Side-chain swaps in an antibody Fv against Dialister RelE

The target was the addiction module toxin RelE from Dialister.

Target sequence: MYSVVFEKQAIKQLSKISKIGQLQIKKLITKIENAENPRYIGKALTHNLKGFWRYRAGDYRVICEIKDDKCIVVVINIGNRREIYDRV

Starting Fv, with VH and VL each numbered sequentially: VH: EVKLLESGGGLVKPGGSLKLSCTASGITFSRYGMSWVRQIPEKRLEWVASISRDGSTYYPDSVAGRFTISRDNVRNILYLQMSSLRSEDTALYYCARHKKLDYWGQGTLVTVSS VL: DIVMTQAAFSNPVTLGTSASISCRSTKSVEEKNGFPLLYWYLQKPGQSPQLLIYQTEFRHSGVPNRFSSSGSGTDFTLRISRVEAEDVGVYYCAQREGNPYTFGGGTKLEIK

Computed backbone of the complex, before any changes:
């Protein structure tokens, strides 16, 4: 099982979205933590974001880095699907 | 495929000792915690031991000081050393993957009887 | 210490109808990410227990969507829509406080 941790900017982003959006993100985090491999429920990013993973939570997208040596998933960015790539 | 296989059950007298084994295949054993759960003949399930991936161990009061969980990450074997056995320890003993208990073995029967 | 309580038998159900199984705890179940650490297992006749639901409402991989669960605090419910013959068995709820588990006594699903 992997633990999920948030970078400071992702904590701030999470606090600014609606309660419904926060619930969707918390459901996603629970699924990631309980997945055999967190990659199975996400999508590998390419180009300038190679090495990062994207996850979906309703209208929100969550950008993560997976660190297998520590069994952690680091949440880097949270945003809606129209704006998420503007901040990475 | 994940497979868990318990062994080492049998008939033992009260006050006796027994060591159970669980072999694991189809998983990276060292990355997961493991648990022992017993099923008493009355169909109740009771958690009896857990060992985390870092080797920390946990027990309920009912078996603390009598049971010792351990693991061999090279051979992918989980152990339960039971001592000072009582009639109420009679049960089918399962190993299961901690924390969700999402994979279970078939169980090994321990009977404590005079 | 926390006690998990289930009725020993469900109300008998006709194949193809819905069933509900209740689980109650003597104190609030610990949460992670806002979801109680409450689990549901099915033990079919002659088999080992199998995980159905983790953390109250999340289905384990391969579990049909006719199984669902909800609840908070001390009251939890497993619902089975369109009950099938293969659903026969004993349903256990369990809660986790960090590492310790506490199981309910199990509820046997009965078919009319």
């Amino acid at each position: 099982m992997y633990s999920v941790v948030f970078e400071k900017q992702a904590i701030k982003q999470l606090s600014k979205i609606s309660k419904i959006g926060q619930l969707q993100i918390k459901k996603l985090i629970t699924k990631i933590e309980n997945a055999e491999n967190p990659r199975y429920i996400g999508k590998a990013l390419t180009h300038n974001l190679k090495g990062f993973w994207r996850y979906r939570a309703g209208d929100y997208r969550v950008i993560c880095e997976i660190k297998d040596d520590k069994c952690i998933v680091v949440v880097i960015n949270i945003g809606n699907r129209r704006e998420i790539y503007d901040r990475v | 495929e994940v497979k868990l296989l318990e062994s080492g059950g049998g008939l033992v007298k009260p006050g006796g000792s027994l060591k159970l084994s669980c072999t694991a295949s189809g998983i990276t054993f060292s990355r997961y915690g493991m648990s022992w759960v017993r099923q008493i003949p009355e169909k109740r399930l009771e958690w009896v031991a857990s060992i985390s991936r870092d080797g920390s161990t946990y027990y309920p009061d009912s078996v603390a000081g009598r049971f010792t969980i351990s693991r061999d990450n090279v051979r992918n074997i989980l152990y339960l050393q039971m001592s000072s056995l009582r009639s109420e320890d009679t049960a089918l003993y399962y190993c299961a993957r901690h924390k969700k208990l999402d994979y279970w073995g078939q169980g090994t029967l321990v009977t404590v009887s005079s | 210490d926390i006690v998990m309580t289930q009725a020993a038998f469900s109300n008998p159900v006709t194949l193809g109808t819905s069933a509900s199984i209740s689980c109650r705890s003597t104190k609030s179940v610990e949460e992670k990410n806002g979801f109680p650490l409450l689990y549901w297992y099915l033990q079919k006749p002659g088999q080992s227990p199998q995980l159905l639901i983790y953390q109250t409402e999340f289905r384990h991989s391969g579990v049909p969507n006719r199984f669902s669960s909800s609840g908070s605090g001390t009251d939890f419910t497993l619902r089975i829509s369109r009950v099938e013959a293969e659903d026969v068995g004993v349903y256990y709820c369990a809660q986790r406080e960090g590492n310790p588990y506490t199981f309910g006594g199990g509820t046997k699903l009965e078919i009319k």

All structures and outcomes here came from a model's predictions of the interface, and none was confirmed by experiment.

The first variant, VL N33Y + VL F35Y, scored level with the starting design. Both positions lay in CDR-L1, facing a target helix. VL N33 had hydrogen bonded to target T30 and E33, whereas the tyrosine kept the bond to E33 and lay against target K26, I29 and T30. Meanwhile VL F35 had covered target L23, K26 and K27, and its replacement reached only K27. Gains at one position may have offset losses at the other. The starting sequence remained the working design.

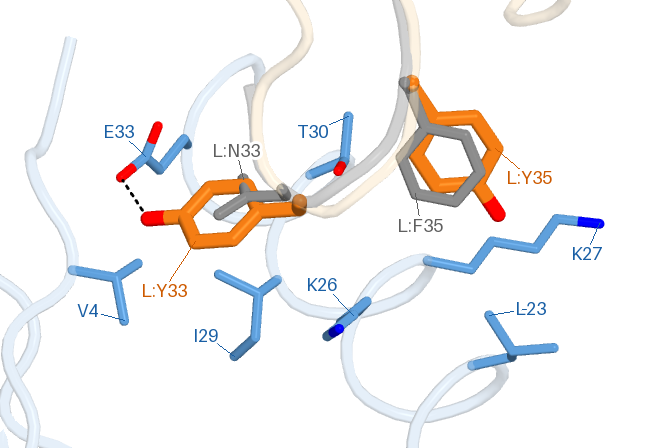
VL N33Y + VL F35Y near target L23, K26, K27, I29, T30 and E33, with old side chains in gray, new ones in orange and target residues in blue. In every panel, a dashed line is a polar contact in that particular model; the text counts only contacts that most of the models share.

VL K32R, also in CDR-L1, was predicted to improve binding. The lysine had formed a salt bridge with E33 on the target helix, and the arginine formed the same bridge. Since the partner did not change, the gain probably lay in the quality of the pairing: arginine's flat guanidinium group can offer a carboxylate several hydrogen bonds at once. This swap entered the working design.

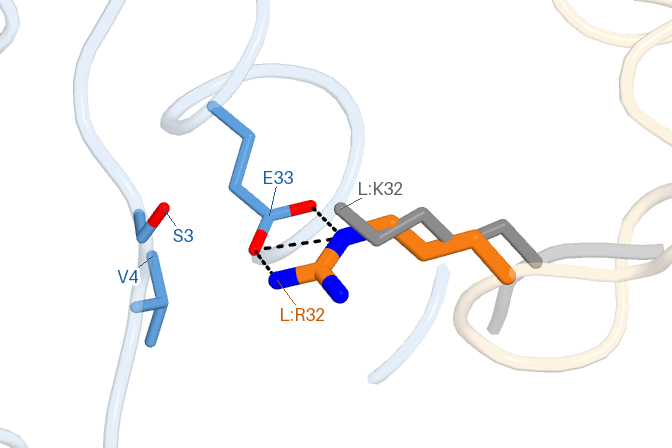
VL K32R beside target S3, V4 and E33.

VH Y32G + VL R32Y ranked far worse than that new working design. VH Y32, in CDR-H1, had hydrogen bonded to E36 in a target loop, and VL R32 had supplied the bridge to target E33. The model could not place this variant on the target with confidence, so there were no new contacts to read. Glycine has no side chain to donate a hydrogen bond and tyrosine has no positive charge, so the pair plausibly weakened the hold on both glutamates. Neither swap was kept.

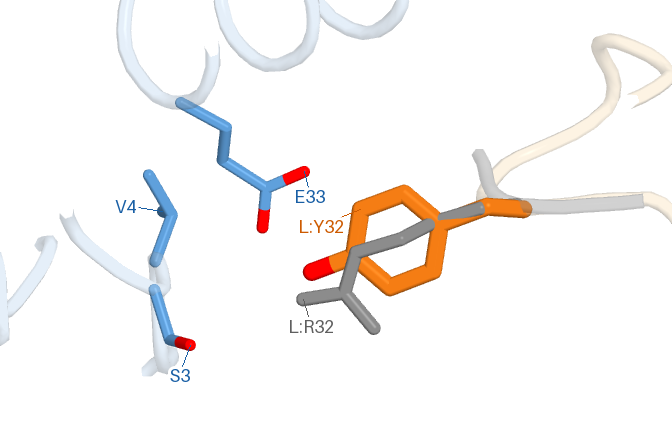
VL R32Y near target S3, V4 and E33, with the variant superimposed on the earlier design's pose.

For VH R31N + VH R97E, the predicted effect was neutral. In CDR-H1, VH R31 had hydrogen bonded to target Y2, while the asparagine rested against target C71. In CDR-H3, the charge reversal removed the salt bridge from VH R97 to target E36, leaving a glutamate that only grazed target M1. The bond from VH Y32 to E36 went too. However, VH K99 now met target M1 and hydrogen bonded to the backbone of target Y2 and E33, which may have compensated. The working design stayed as it was.

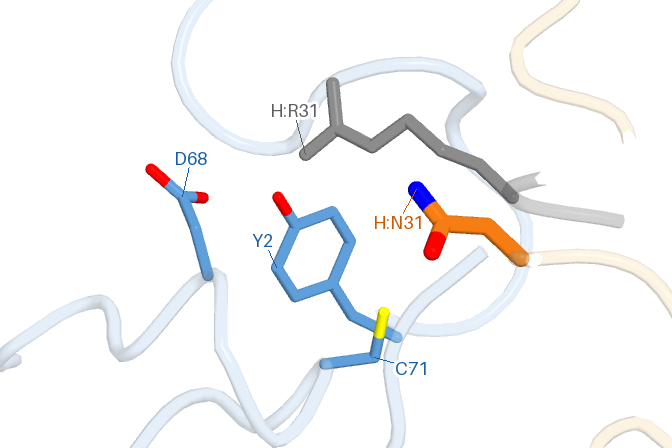
VH R31N with target Y2, D68 and C71.

VL H60N + VL P100R was computed to be favorable. Neither position, the first in CDR-L2 and the second in CDR-L3, made lasting contact with the target before or after. The new contact appeared elsewhere, as VH K100 settled against target N34. An indirect effect on loop shape was possible, especially with a proline removed, but the contacts did not establish a cause or say which swap mattered. Both were carried forward, joining VL K32R in the working design.

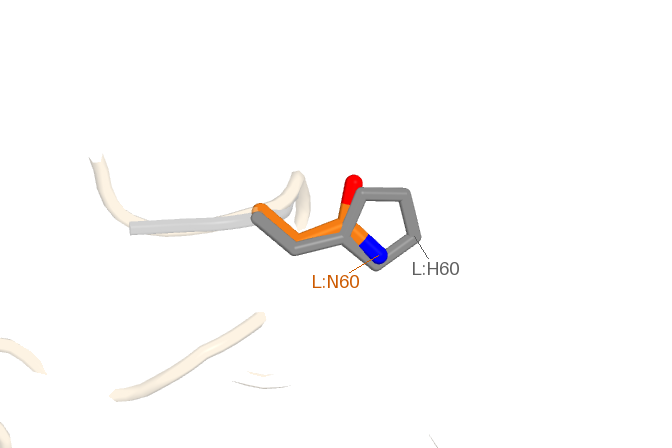
VL H60N, with no target residue near enough to be drawn.

VH R53W, in CDR-H2, was predicted to impair binding. The arginine had leaned against C71 on a target strand, whereas the tryptophan found no consistent partner. VL Q55 also lost its close fit against target T30. A long, flexible side chain apparently reached this spot more easily than a broad, rigid ring, despite the ring's larger hydrophobic surface. The arginine stayed.

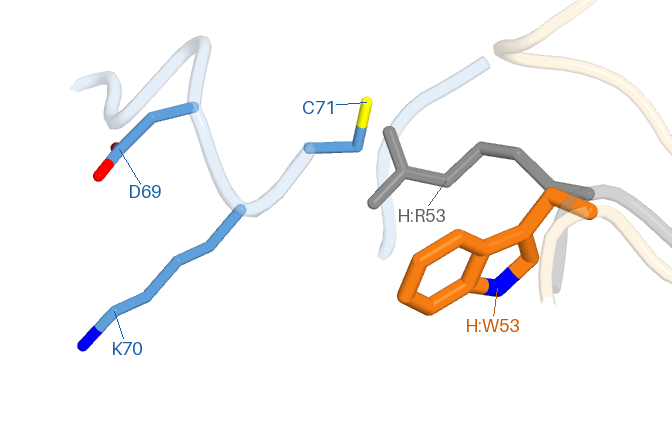
VH R53W near target D69, K70 and C71.

VH R53M + VL Y54H scored below the working design. Methionine preserved the contact with target C71, and histidine, at a framework position just before CDR-L2, still lay against target N34 as the tyrosine had. Elsewhere, VL Q55 slipped off target T30, and VH D102 no longer sat close to the like-charged target E36. Keeping the same partners was thus not enough. The lost positive charge or the smaller ring could have been responsible, and the pair was set aside.

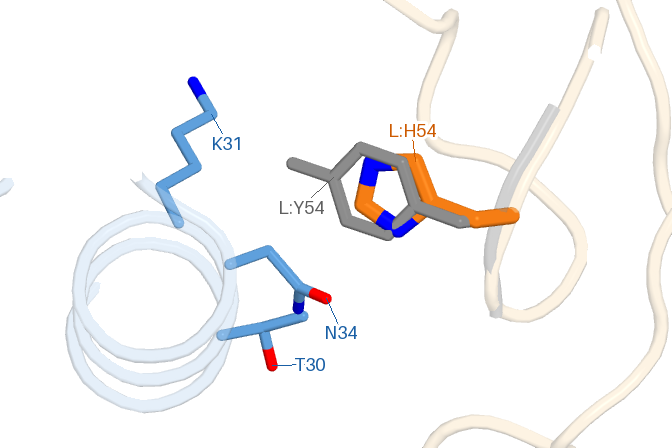
VL Y54H beside target T30, K31 and N34.

On its own, VL Y54D ranked much worse. The tyrosine had presented its ring to target N34, and with aspartate there the model found no reliable arrangement of the complex. Aspartate is short and charged, costly to strip of water, and unable to supply a ring's flat surface. This single swap suggested that a framework residue could matter as much as one in a CDR. The working design kept its tyrosine.

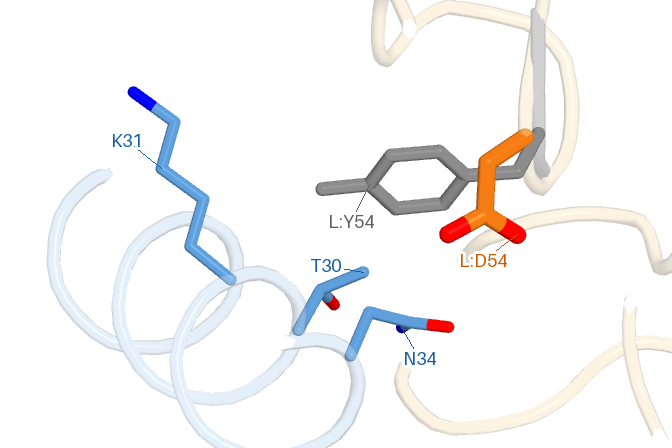
VL Y54D near target T30, K31 and N34, with the variant overlaid on the earlier design's pose.

VL E30Q made no appreciable difference to the predicted binding. This CDR-L1 position had no persistent contact with the target as either glutamate or glutamine. Removing a negative charge while preserving size apparently mattered little for a side chain outside the interface, and the swap was not adopted.

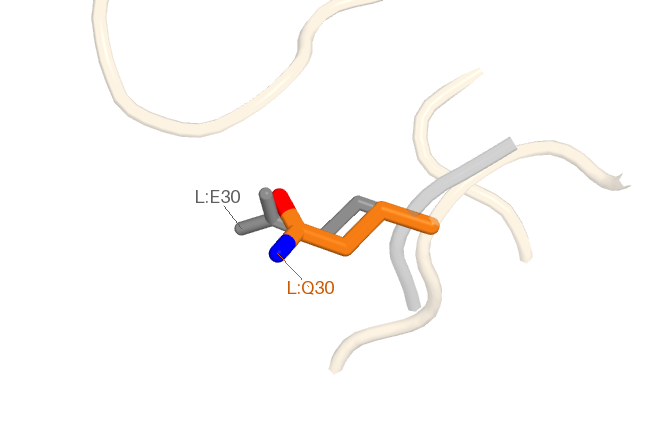
VL E30Q, which has no target residue close enough to show.

The predicted effect of VL Y54R + VL F58Y was strongly negative. VL Y54 had rested on target N34, and VL F58, in CDR-L2, had lain across target K27, T30 and K31. No trustworthy pose emerged for the variant. Arginine would have replaced a ring with a positive charge near a lysine-rich helix, and tyrosine would have added a polar hydroxyl to a packing surface. The earlier aspartate result made VL position 54 a reasonable suspect, although this pair could not separate the two effects. Both swaps were dropped.

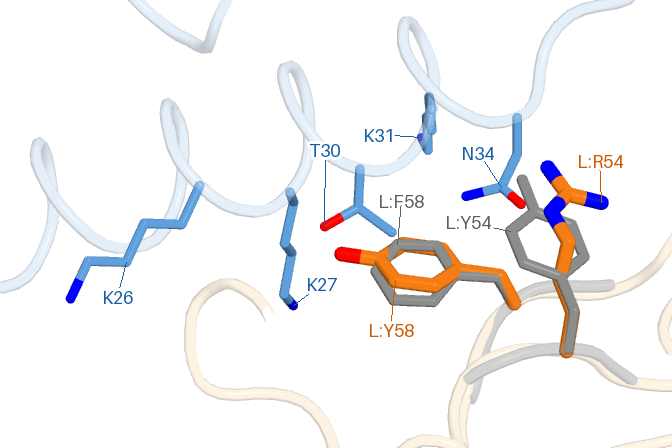
VL Y54R + VL F58Y near target K26, K27, T30, K31 and N34, shown with the variant placed on the earlier design's pose.

VH R53S + VH K100D scored far below the working design. The short serine did not maintain the arginine's contact with target C71. In CDR-H3, VH K100 had both lain against target N34 and hydrogen bonded to its backbone; the aspartate made a hydrogen bond to N34 but lost the packing. The bonds from VL N33 to target T30 and from VL Q55 to target N34 also disappeared, and VH D102 moved away from target E36. Losing both long, positive side chains seemed to loosen the fit across VH and VL alike, and the working design was left unchanged.

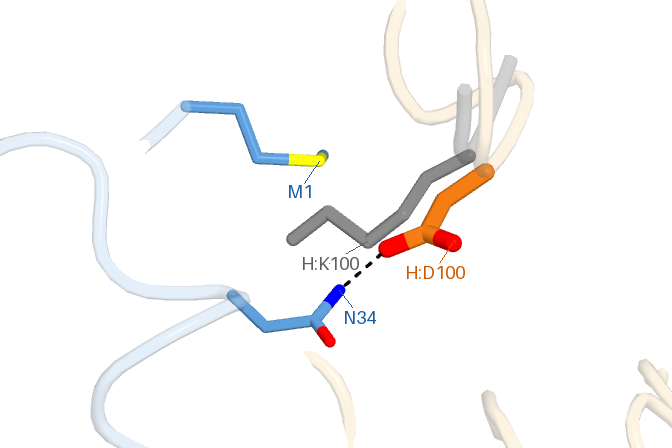
VH K100D with target M1 and N34.

VH Y32W + VL F58Y was computed to be unfavorable. The tryptophan touched target M1 and E36 but gave up the tyrosine's hydrogen bond to E36. At VL position 58, the new tyrosine still covered target T30 and K31 but no longer reached K27. VL E57 also lost its salt bridge with target K27, and VL N33 its bond to target T30. Both swaps preserved an aromatic ring, yet the loss of polar contacts may have outweighed any added surface. Neither was retained.

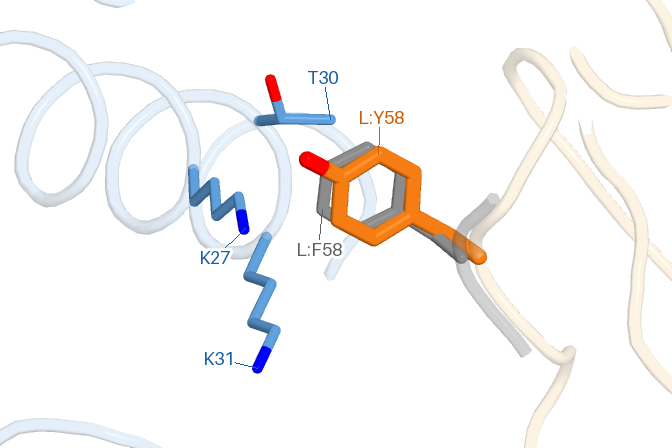
VL F58Y beside target K27, T30 and K31.

VH Y32W + VL Y54A was predicted to impair binding severely. The tryptophan again traded the hydrogen bond for contact with target M1 and E36, while the alanine hardly reached target N34, where the tyrosine ring had rested. VL F35 came away from target L23, and VL Q55 from target T30. Because the previous variant shared the tryptophan and suffered less, the comparison suggested that removing the ring at VL position 54 cost more than adding a hydroxyl at VL position 58. This pair was also discarded.

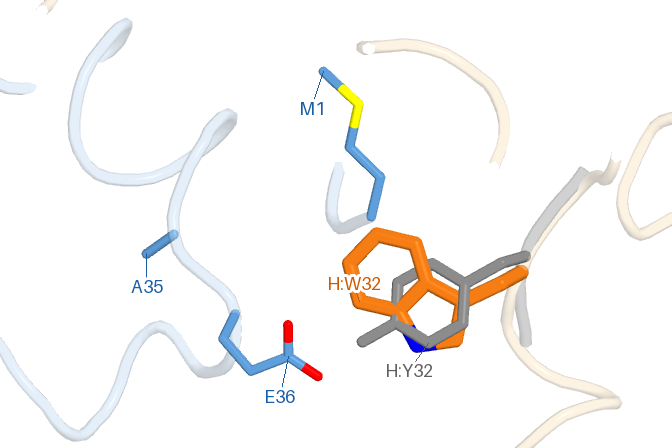
VH Y32W near target M1, A35 and E36.

VH Y32K + VL F58A ranked far worse than the working design. The original rings had provided the hydrogen bond to target E36 and the cover over target K27, T30 and K31, and without them the model gave no dependable placement. Lysine could in principle have paired with E36, but alanine could not have filled the space of a phenylalanine. The share of each swap was unresolved, and both rings stayed.

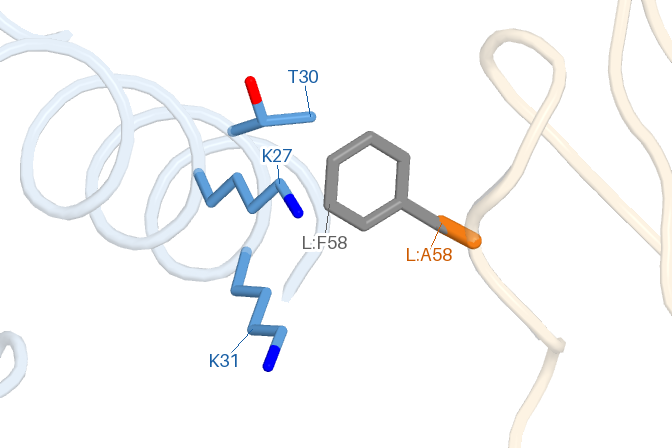
VL F58A near target K27, T30 and K31, with the variant aligned to the earlier design's pose.

VH Y103F, in CDR-H3, was computed to be about neutral. The tyrosine had only brushed target E36, and the phenylalanine made no sustained contact. The hydroxyl therefore seemed to contribute little at this edge of the interface. The working design did not change.

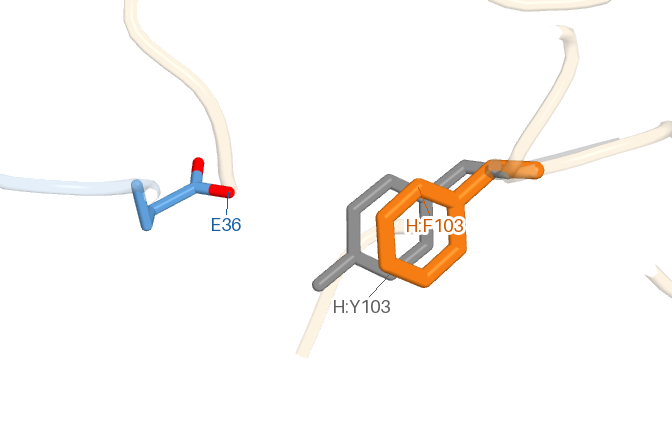
VH Y103F and target E36.

VL F58I had a large negative effect on predicted binding. Isoleucine met the same target residues as phenylalanine, K27, T30 and K31, and VH R53 even gained a hydrogen bond to the backbone of target M1. The contacts alone did not explain the drop. One possibility was that a flat ring fitted along the lysines' hydrocarbon stems better than a branched aliphatic group did. The phenylalanine was kept.

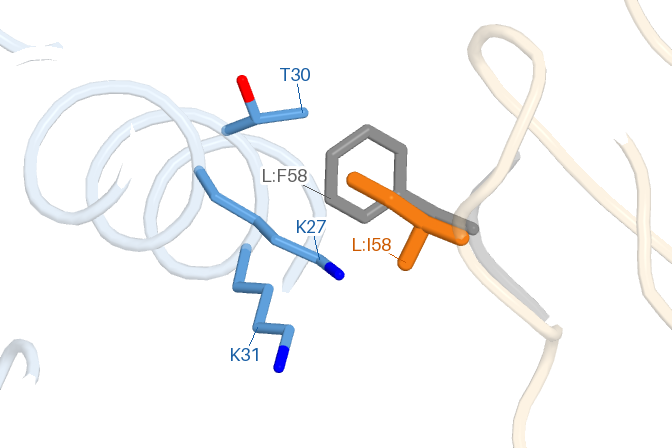
VL F58I against target K27, T30 and K31.

The best design overall was the working design carrying VL K32R + VL H60N + VL P100R. It ranked far better than the start, with moderate confidence in its predicted interface.

Final sequence: VH: EVKLLESGGGLVKPGGSLKLSCTASGITFSRYGMSWVRQIPEKRLEWVASISRDGSTYYPDSVAGRFTISRDNVRNILYLQMSSLRSEDTALYYCARHKKLDYWGQGTLVTVSS VL: DIVMTQAAFSNPVTLGTSASISCRSTKSVEERNGFPLLYWYLQKPGQSPQLLIYQTEFRNSGVPNRFSSSGSGTDFTLRISRVEAEDVGVYYCAQREGNRYTFGGGTKLEIK

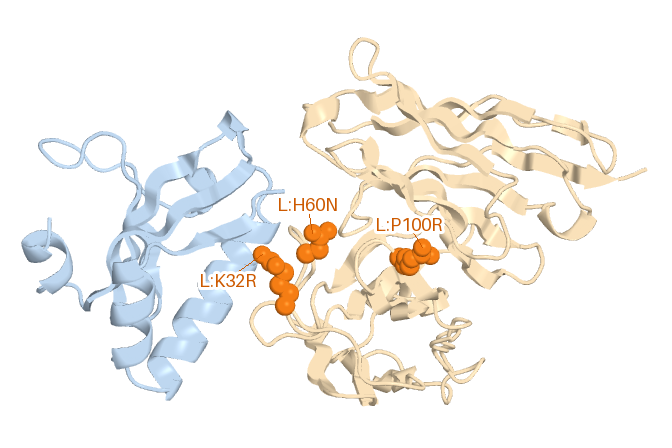
The whole final complex, with the target in pale blue, the binder in pale orange and the side chains that differ from the start as orange spheres.

Taken together, the predictions favored a binder that covered the target helix from L23 to N34 with aromatic rings and surrounded them with polar contacts. The clearest preferences, each supported by a single swap, were phenylalanine over isoleucine at VL 58 across target K27, T30 and K31, tyrosine over aspartate at VL 54 against target N34, arginine over lysine at VL 32 for target E33, and arginine over tryptophan at VH 53 near target C71. VL N60 and VL R100 were favored as a pair, without directly contacting the target.

The rest of the modelled interface relied on VL F35 over target L23, K26 and K27, VL E57 pairing with K27, and hydrogen bonds from VL N33 to T30 and E33 and from VL Q55 and VH K100 to N34. VH Y32 and VH R97 held target E36, although one variant lost both contacts at no net cost as others formed. Every variant that replaced VL Y54, VL F58, VH Y32 or VH R53 ranked worse, often with a second swap present. The predictions therefore argued against shrinking or charging those rings, against shortening the long basic side chains at VH 53 and VH 100 together, and against assuming that a residue touching the same partners would serve equally well.